The target is a DUF3237 domain-containing protein from Pseudomonadota.

Target sequence: MTCPDNARPTLIKRLDIEVDIAPALTLGEVAEGTRMNYPITGGRFTLFCPSTEQINGTVMPGGYDYFLEMADATGRLDAVYSLMTDAGELINIRNQGWLTLTAEGQLQVKAGIWPVARKDYLCRCSPVLQAARGRLNWLNTAVLIGEVDYPSDSKVMIRCYALA

Starting nanobody, numbered sequentially along the chain: QVQLQESGGGLEQAGDSLRLSCAASGLTVSNYDMGWFRQAPGKEREFVAYIYSKGGTTYYTNSVKGRFTISRDNAKNTVYLQMNSLKPEDTAVYYCAREDEDSKALFGLPRLYWGQGTQVTVSS

Backbone model:
Amino acid sequence: MTCPDNARPTLIKRLDIEVDIAPALTLGEVAEGTRMNYPITGGRFTLFCPSTEQINGTVMPGGYDYFLEMADATGRLDAVYSLMTDAGELINIRNQGWLTLTAEGQLQVKAGIWPVARKDYLCRCSPVLQAARGRLNWLNTAVLIGEVDYPSDSKVMIRCYALA
Amino acid sequence: QVQLQESGGGLEQAGDSLRLSCAASGLTVSNYDMGWFRQAPGKEREFVAYIYSKGGTTYYTNSVKGRFTISRDNAKNTVYLQMNSLKPEDTAVYYCAREDEDSKALFGLPRLYWGQGTQVTVSS
Repeated sequence: MTCPDNARPTLIKRLDIEVDIAPALTLGEVAEGTRMNYPITGGRFTLFCPSTEQINGTVMPGGYDYFLEMADATGRLDAVYSLMTDAGELINIRNQGWLTLTAEGQLQVKAGIWPVARKDYLCRCSPVLQAARGRLNWLNTAVLIGEVDYPSDSKVMIRCYALA
Repeated sequence: QVQLQESGGGLEQAGDSLRLSCAASGLTVSNYDMGWFRQAPGKEREFVAYIYSKGGTTYYTNSVKGRFTISRDNAKNTVYLQMNSLKPEDTAVYYCAREDEDSKALFGLPRLYWGQGTQVTVSS
């Protein structure tokens, strides 16, 4: 029952999402901080299936990231939206995560700059997906973690992996 | 009314030293986190150096560590940026900044209030 000291899990790519967002609709101050609803307006995704098949599609408009700006320059992601494969198959997604800033990132944000350089934020997420029975059924039991990047103030890049 | 006035900019040769000053009126500099930012032509304004009001801890962007020093003189109500070993890459307009507790940036962080800027040009 001894864990190997140098054993490292491996990750398998499963999902890339490019999400388009519009400026936030500010709800305002709540008990946990400031609630900012970012409309999701479109985008593209690619699934990397266990079968080795790649499935492409679009990010459906109409969802939101119910983002919470918290104390200590911490952000909580909570995005709820749908994906559509190019074959017309609907997938629901809820993606929760955490965004933190370095000290330099915080100073850049104070200066009115967003996005800050990649070295100046850390954003990780754990999307949960739902799909109908069929070729996408494996999504219903997929346990994913993701890296989130902000190439602009209107686009979010998410790269997701499963534990091997 | 709060005002930040930068001075001390100019034309320098690589390897030279230069000291920038930021004189404040309408506030006491020791009560605020204060900093220097710079903007090169065609680029975003970027962080250079910062001095925290509590404890006087300083922080620097990597490209200036060991060459630049931020300090303040409470008697003169002034923040300084000592710039040693200047490089052509340091060419920019340098802005003094303080936190504006009445306005918010993203993540609930206080937005910065800016001076007018002072030009530093470093030739090789």

Everything said here about structures and binding comes from computed predictions, not measurements.

## Variant 1

The binder receives Tyr50→Arg in CDR2, and Phe107→Ile and Leu112→Ser in CDR3. Tyr50 rests on target Leu107, and Phe107 sits among target Phe67, Ala73, Leu99, Leu101, Val109 and Trp114. Leu112 lies against target Lys110 and Ala111, with a backbone hydrogen bond to Lys110.

The variant is predicted to bind far worse and has no reliable pose. Shrinking or polarizing these side chains probably weakens hydrophobic packing, though no single mutation can be blamed.

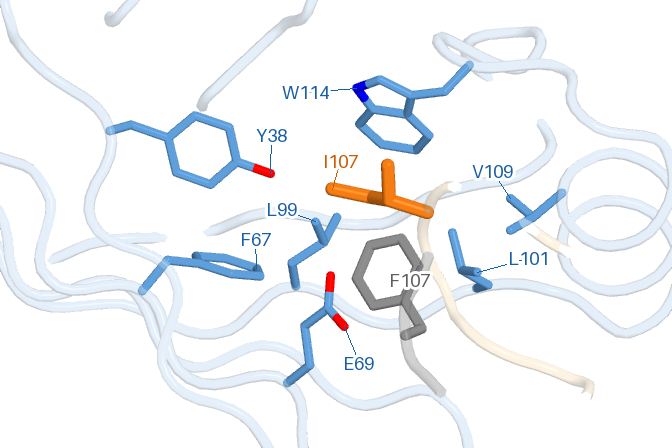
Phe107→Ile overlaid on the earlier pose near target Phe67, Leu99 and Trp114, with the old side chain gray, the new one orange and target residues blue. Here and below, any dashes link polar atoms that lie close in one sampled model; some don't hold up in repeat predictions, and the text doesn't count them.

## Variant 2

Gly108→Pro and Leu112→His both alter CDR3 of the starting design. Gly108 only grazes target Glu69, while Leu112 meets target Lys110 and Ala111.

The modelled interface deteriorates sharply, leaving the binder's position uncertain. Proline restricts the backbone and histidine is more polar than leucine, so either could unsettle the loop.

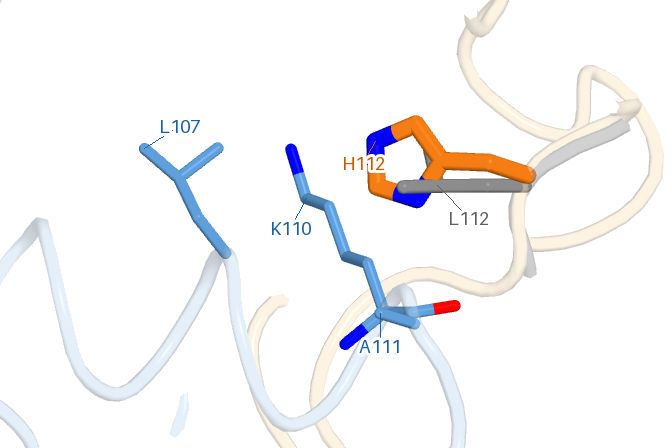
Leu112→His overlaid on the earlier pose beside target Leu107, Lys110 and Ala111.

## Variant 3

This variant combines Leu106→Arg, Phe107→Ile and Pro110→Ile in CDR3. Leu106 touches target Trp114, Phe107 occupies the neighboring hydrophobic pocket, and Pro110 leans on target Lys110.

Predicted affinity decreases steeply, and no dependable pose emerges. Phe107→Ile, shared with variant 1, is a suspect, but so are the added charge and the loss of proline's rigidity.

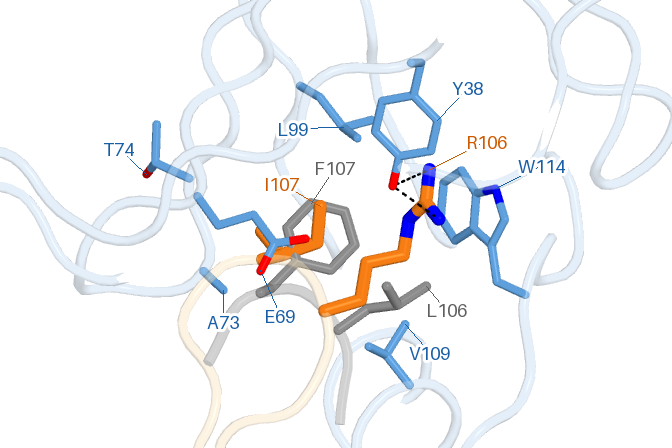
Phe107→Ile and Leu106→Arg near target Glu69, Leu99, Val109 and Trp114.

## Variant 4

Tyr59→Leu changes a CDR2 residue that lies against Ala103, Glu104 and Leu107 on a target helix.

The mutation is predicted to stabilize the complex, and this variant becomes the running best. Leu59 keeps only the contact with Ala103, so added packing does not explain the gain. A smaller side chain may let the helix settle more comfortably against the binder.

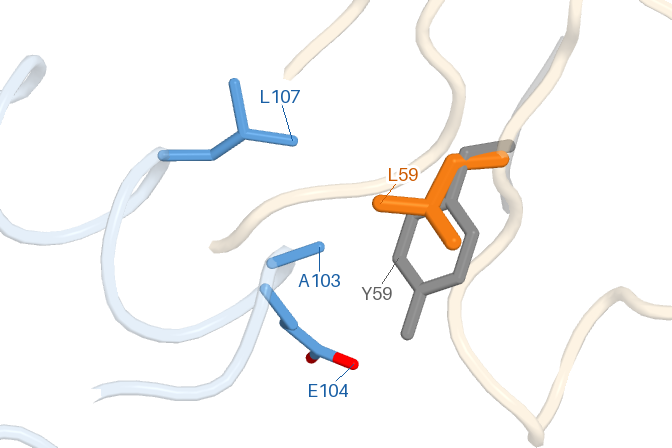
Tyr59→Leu beside target Ala103, Glu104 and Leu107.

## Variant 5

Leu112→Phe enlarges the CDR3 residue that covers target Lys110 and Ala111 and bonds to the Lys110 backbone.

The variant is predicted to bind much worse than the running best, with no clear placement on the target. The loop, with its present sequence, may be unable to accommodate the ring.

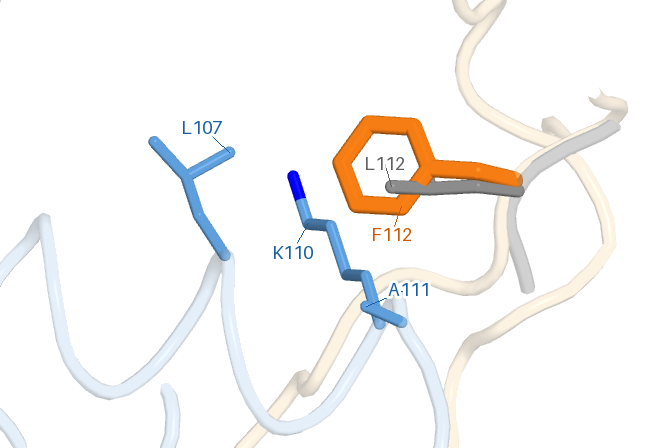
Leu112→Phe overlaid on the earlier pose near target Leu107, Lys110 and Ala111.

## Variant 6

Gly108→Ala adds a methyl group to a CDR3 residue whose backbone, in the running best, hydrogen-bonds to target Glu69.

This is predicted to destabilize the complex severely, and the pose becomes unreliable. Glycine allows backbone angles that alanine disfavors, and the current loop shape may depend on them.

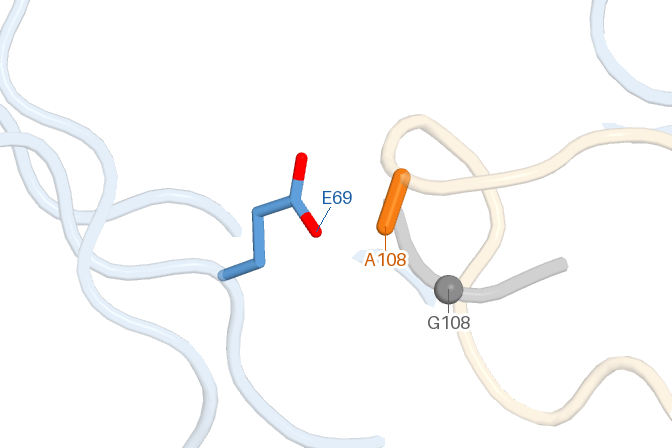
Gly108→Ala overlaid on the earlier pose next to target Glu69.

## Variant 7

Leu59→Ile in CDR2 comes with Leu112→Val in CDR3. Leu59 contacts target Ala103, and Leu112 contacts target Lys110 and Ala111.

Predicted affinity decreases greatly, with no trustworthy pose. Both replacements stay hydrophobic but branch next to the backbone, which suggests that shape matters at one or both sites.

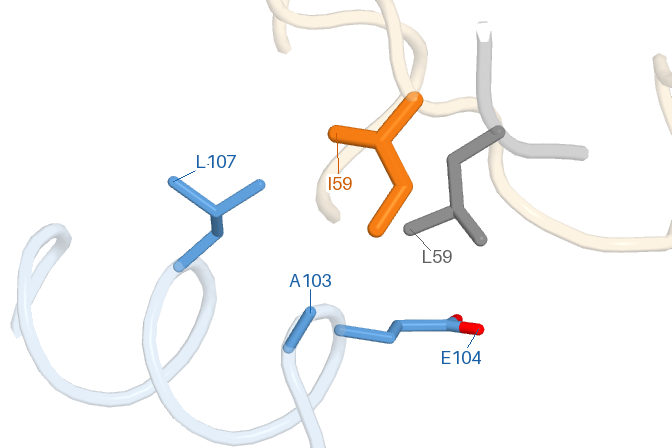
Leu59→Ile near target Ala103, Glu104 and Leu107.

## Variant 8

Phe107→Arg puts a charge on the CDR3 residue enclosed by target Phe67, Leu99, Leu101, Val109 and Trp114, whose backbone bonds to target Glu69.

The modelled interface deteriorates. Arg107 retains only the Trp114 contact and loses the hydrogen bond, while binder Ala105 and Leu106 let go of target Val109 and Trp114, respectively. The nonpolar pocket probably cannot compensate for burying a charge.

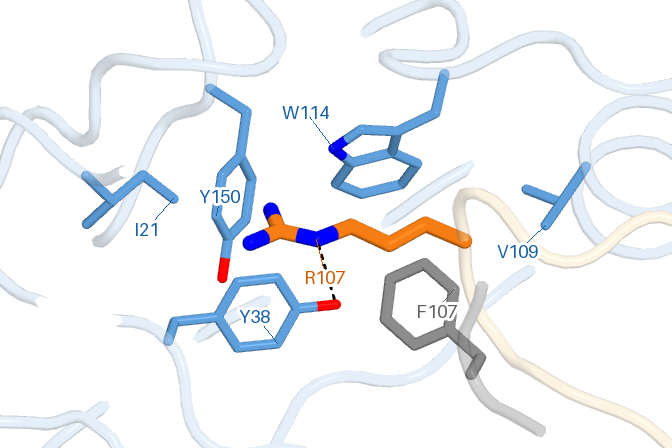
Phe107→Arg, with the old binder overlaid on the new pose, near target Tyr38, Val109 and Trp114.

## Variant 9

Gly108→Ala, Arg111→Gly and Leu112→Phe are made together in CDR3. Gly108 bonds to target Glu69, Arg111 only brushes target Lys110 and Gly112, and Leu112 packs against target Lys110 and Ala111 while bonding to the Lys110 backbone.

The variant is predicted to bind better, and all three mutations enter the running best. The backbone bond to Lys110 passes to Gly111, while Phe112 keeps the packing. Ala108 merely skims target Thr34 and Met36, and binder Leu106 gains a backbone bond to Glu69, trading away target Trp114. Binder Ala105 moves from target Val109 to Thr34, Leu109 leaves target Gln106, and framework Phe47 gains packing against target Gln108.

Gly108→Ala and Leu112→Phe each fare badly alone, so their effect depends on context. Gly111 may free the loop to rearrange around them, although it is not tested separately.

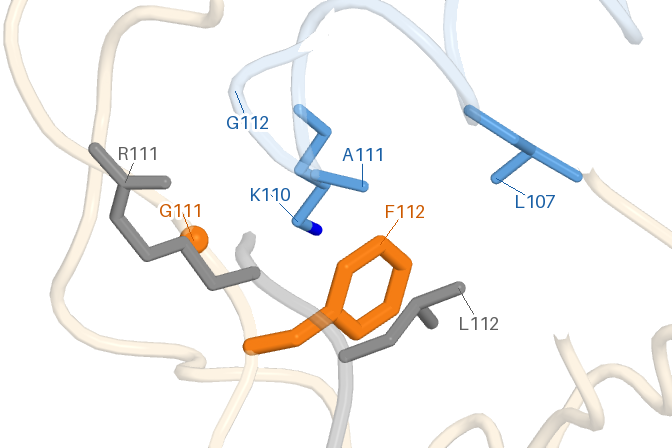
Leu112→Phe and Arg111→Gly beside target Leu107, Lys110, Ala111 and Gly112.

## Variant 10

The CDR3 mutations are Leu106→Val, Gly111→Ile and Phe112→Leu. Leu106 now bonds to target Glu69 and nestles among Glu69, Ala73, Gln106, Val109 and Lys110. Gly111 bonds to the target Lys110 backbone, and Phe112 covers Lys110 and Ala111.

The modelled interface deteriorates drastically, and the binder finds no convincing pose. Valine may be too short or isoleucine too restrictive, and the restored leucine may not suit the rearranged loop.

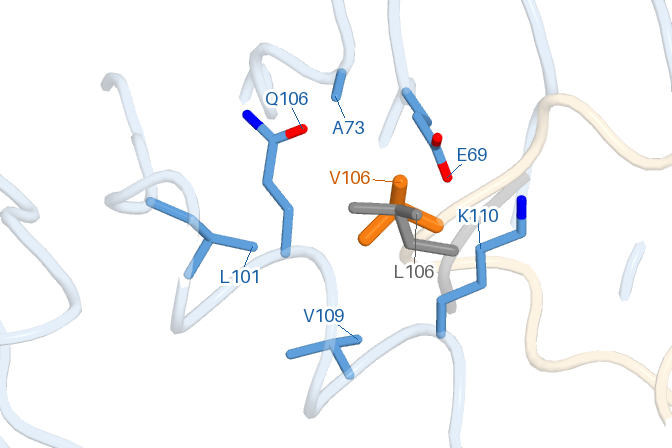
Leu106→Val among target Glu69, Ala73, Gln106, Val109 and Lys110.

## Variant 11

Gly55→Asp in CDR2 is paired with Leu109→Gly in CDR3. Gly55 has no lasting contact with the target, and Leu109 now only grazes target Lys110.

Predicted affinity increases, and both mutations are carried into the running best. Asp55 remains clear of the target and Gly109 still just brushes Lys110, so the contacts offer no explanation. An indirect effect on loop shape is possible.

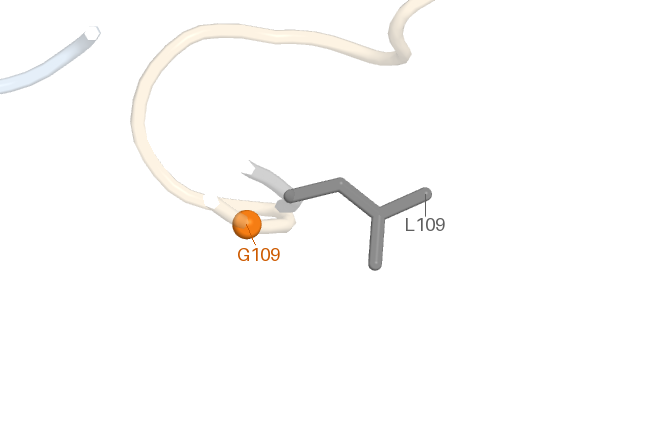
Leu109→Gly, with no target residue close enough to be drawn.

## Variant 12

This variant carries Tyr52→Pro in CDR2, with Leu106→Pro and Phe107→Tyr in CDR3. Tyr52 lightly touches target Ala103 and Leu107. Leu106 and Phe107 both bond to target Glu69 through their backbones, and Phe107's pocket now includes target Met36.

The set is predicted to destabilize the complex heavily, leaving no credible pose. Proline lacks the backbone NH that position 106 probably offers Glu69, and tyrosine brings a hydroxyl to a nonpolar pocket. Pro52 could also distort CDR2.

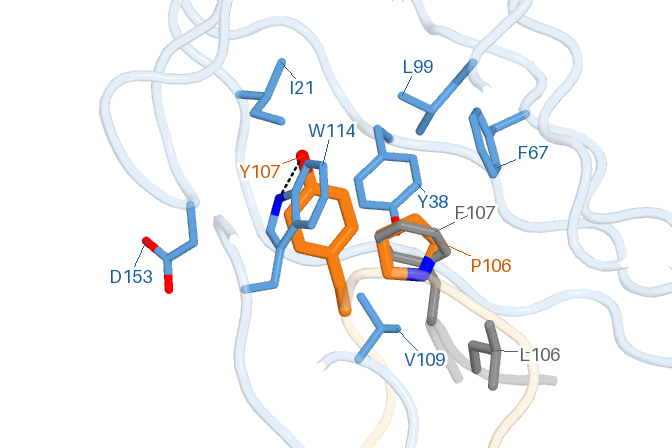
Phe107→Tyr and Leu106→Pro near target Tyr38, Phe67, Val109 and Trp114.

## Variant 13

Phe107→Leu and Gly109→Thr alter CDR3. Phe107 reaches target Met36, Phe67, Leu99, Leu101, Val109 and Trp114, whereas Gly109 just skims target Lys110.

The variant is predicted to bind worse. Leu107 keeps the backbone bond to target Glu69 and much of the packing, but no longer reaches Leu99 or Leu101. Thr109 makes no persistent contact. An underfilled pocket is a likely cause, though the threonine may contribute.

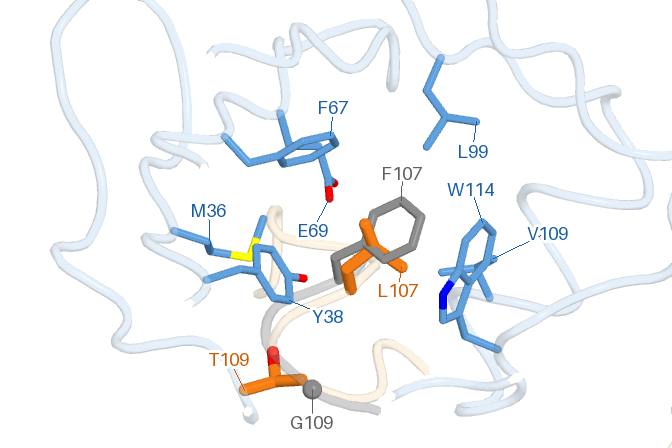
Phe107→Leu and Gly109→Thr near target Met36, Phe67, Leu99 and Trp114.

## Variant 14

Leu106→Ile, Pro110→Ile and Phe112→Ile all fall in CDR3. Leu106 contacts target Glu69, Gln106, Val109 and Lys110. Pro110 brushes target Lys110 and Gly112, and Phe112 rests on Lys110 and Ala111.

Predicted affinity decreases sharply. Yet the isoleucines keep nearly the same contacts, and Ile106 adds target Ala73. Framework Phe47 loses its backbone hydrogen bond to target Gln108, which hardly explains so large a drop. The branched residues may strain the loop.

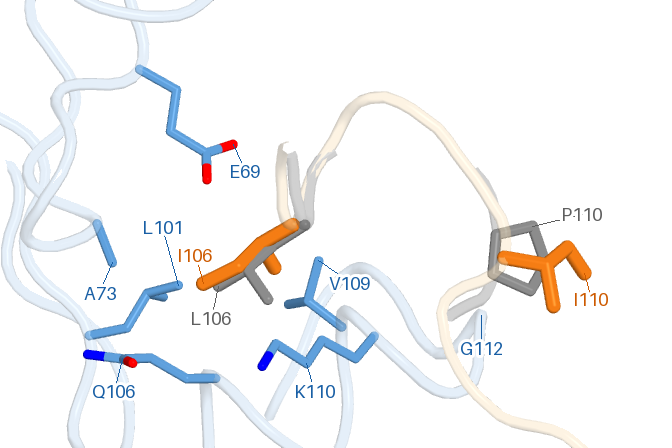
Leu106→Ile and Pro110→Ile near target Glu69, Ala73, Val109 and Lys110.

## Variant 15

Phe107→Ile accompanies Gly111→Glu in CDR3. Phe107 fills the target's hydrophobic pocket, and Gly111 bonds to the target Lys110 backbone.

The variant is predicted to bind far worse, and its placement is unresolved. Isoleucine may fill the pocket poorly, and glutamate may cost the loop needed flexibility despite the prospect of pairing with Lys110.

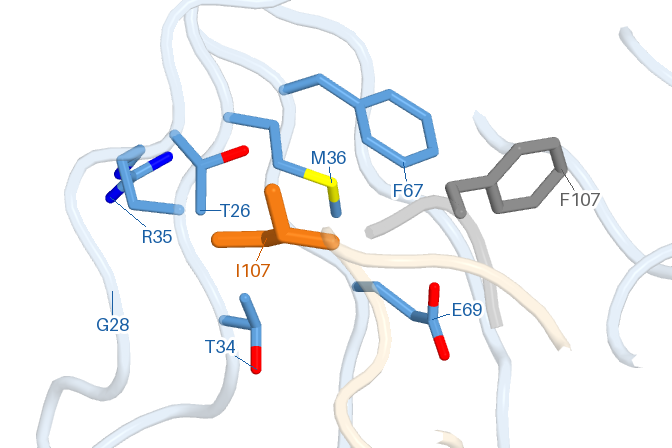
Phe107→Ile overlaid on the earlier pose near target Thr34, Met36, Phe67 and Glu69.

## Variant 16

Tyr50→Glu in CDR2 joins Phe107→Trp and Gly111→Tyr in CDR3. Tyr50 lies on target Leu107, Phe107 sits in the pocket, and Gly111 holds the target Lys110 backbone.

The modelled interface deteriorates severely, with no reliable pose. A charge against Leu107, an oversized ring in the pocket or a bulky replacement for glycine could each be responsible.

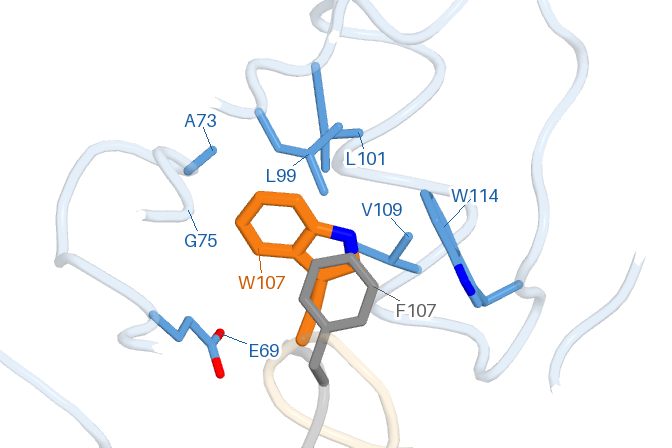
Phe107→Trp among target Leu99, Leu101, Val109 and Trp114.

## The best design

Variant 11 is the best overall. It carries Gly55→Asp, Tyr59→Leu, Gly108→Ala, Leu109→Gly, Arg111→Gly and Leu112→Phe, has a confidently modelled interface, and is predicted to bind far better than the starting nanobody.

Its sequence: QVQLQESGGGLEQAGDSLRLSCAASGLTVSNYDMGWFRQAPGKEREFVAYIYSKDGTTLYTNSVKGRFTISRDNAKNTVYLQMNSLKPEDTAVYYCAREDEDSKALFAGPGFYWGQGTQVTVSS

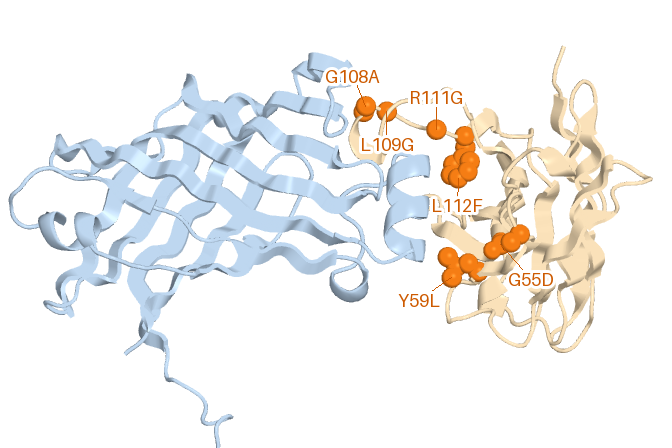
The whole final complex, with the target pale blue, the binder pale orange and side chains that differ from the start as orange spheres.

## What the predictions favor

The predictions favor phenylalanine at binder position 107, filling the pocket of target Met36, Phe67, Leu99, Leu101, Val109 and Trp114. Every variant replacing it fares worse, though only arginine is tested alone. Beside it, binder Leu106 supplies hydrophobic packing, and both backbones bond to target Glu69.

Along the target helix from Ala103 to Ala111, the favored surface is largely hydrophobic: binder Phe37, Phe47, Tyr50, Leu59, Phe112 and Trp114, with leucine preferred to tyrosine at 59. Polar contacts complete the fit. Binder Thr61 hydrogen-bonds to target Glu104, the Phe47 backbone bonds to target Gln108, and binder Glu99 forms a salt bridge with target Lys110, whose backbone pairs with Gly111.

In the binder's CDR3, Ala108, Gly111 and Phe112 are favored as a set, and Gly109 is favored together with Asp55 in CDR2. The predictions argue against a charge at 107 and against introducing Ala108 or Phe112 alone. Less certainly, since these mutations come in combinations, they also discourage charge at 50, proline or β-branched residues at 106, and larger side chains in place of Gly111.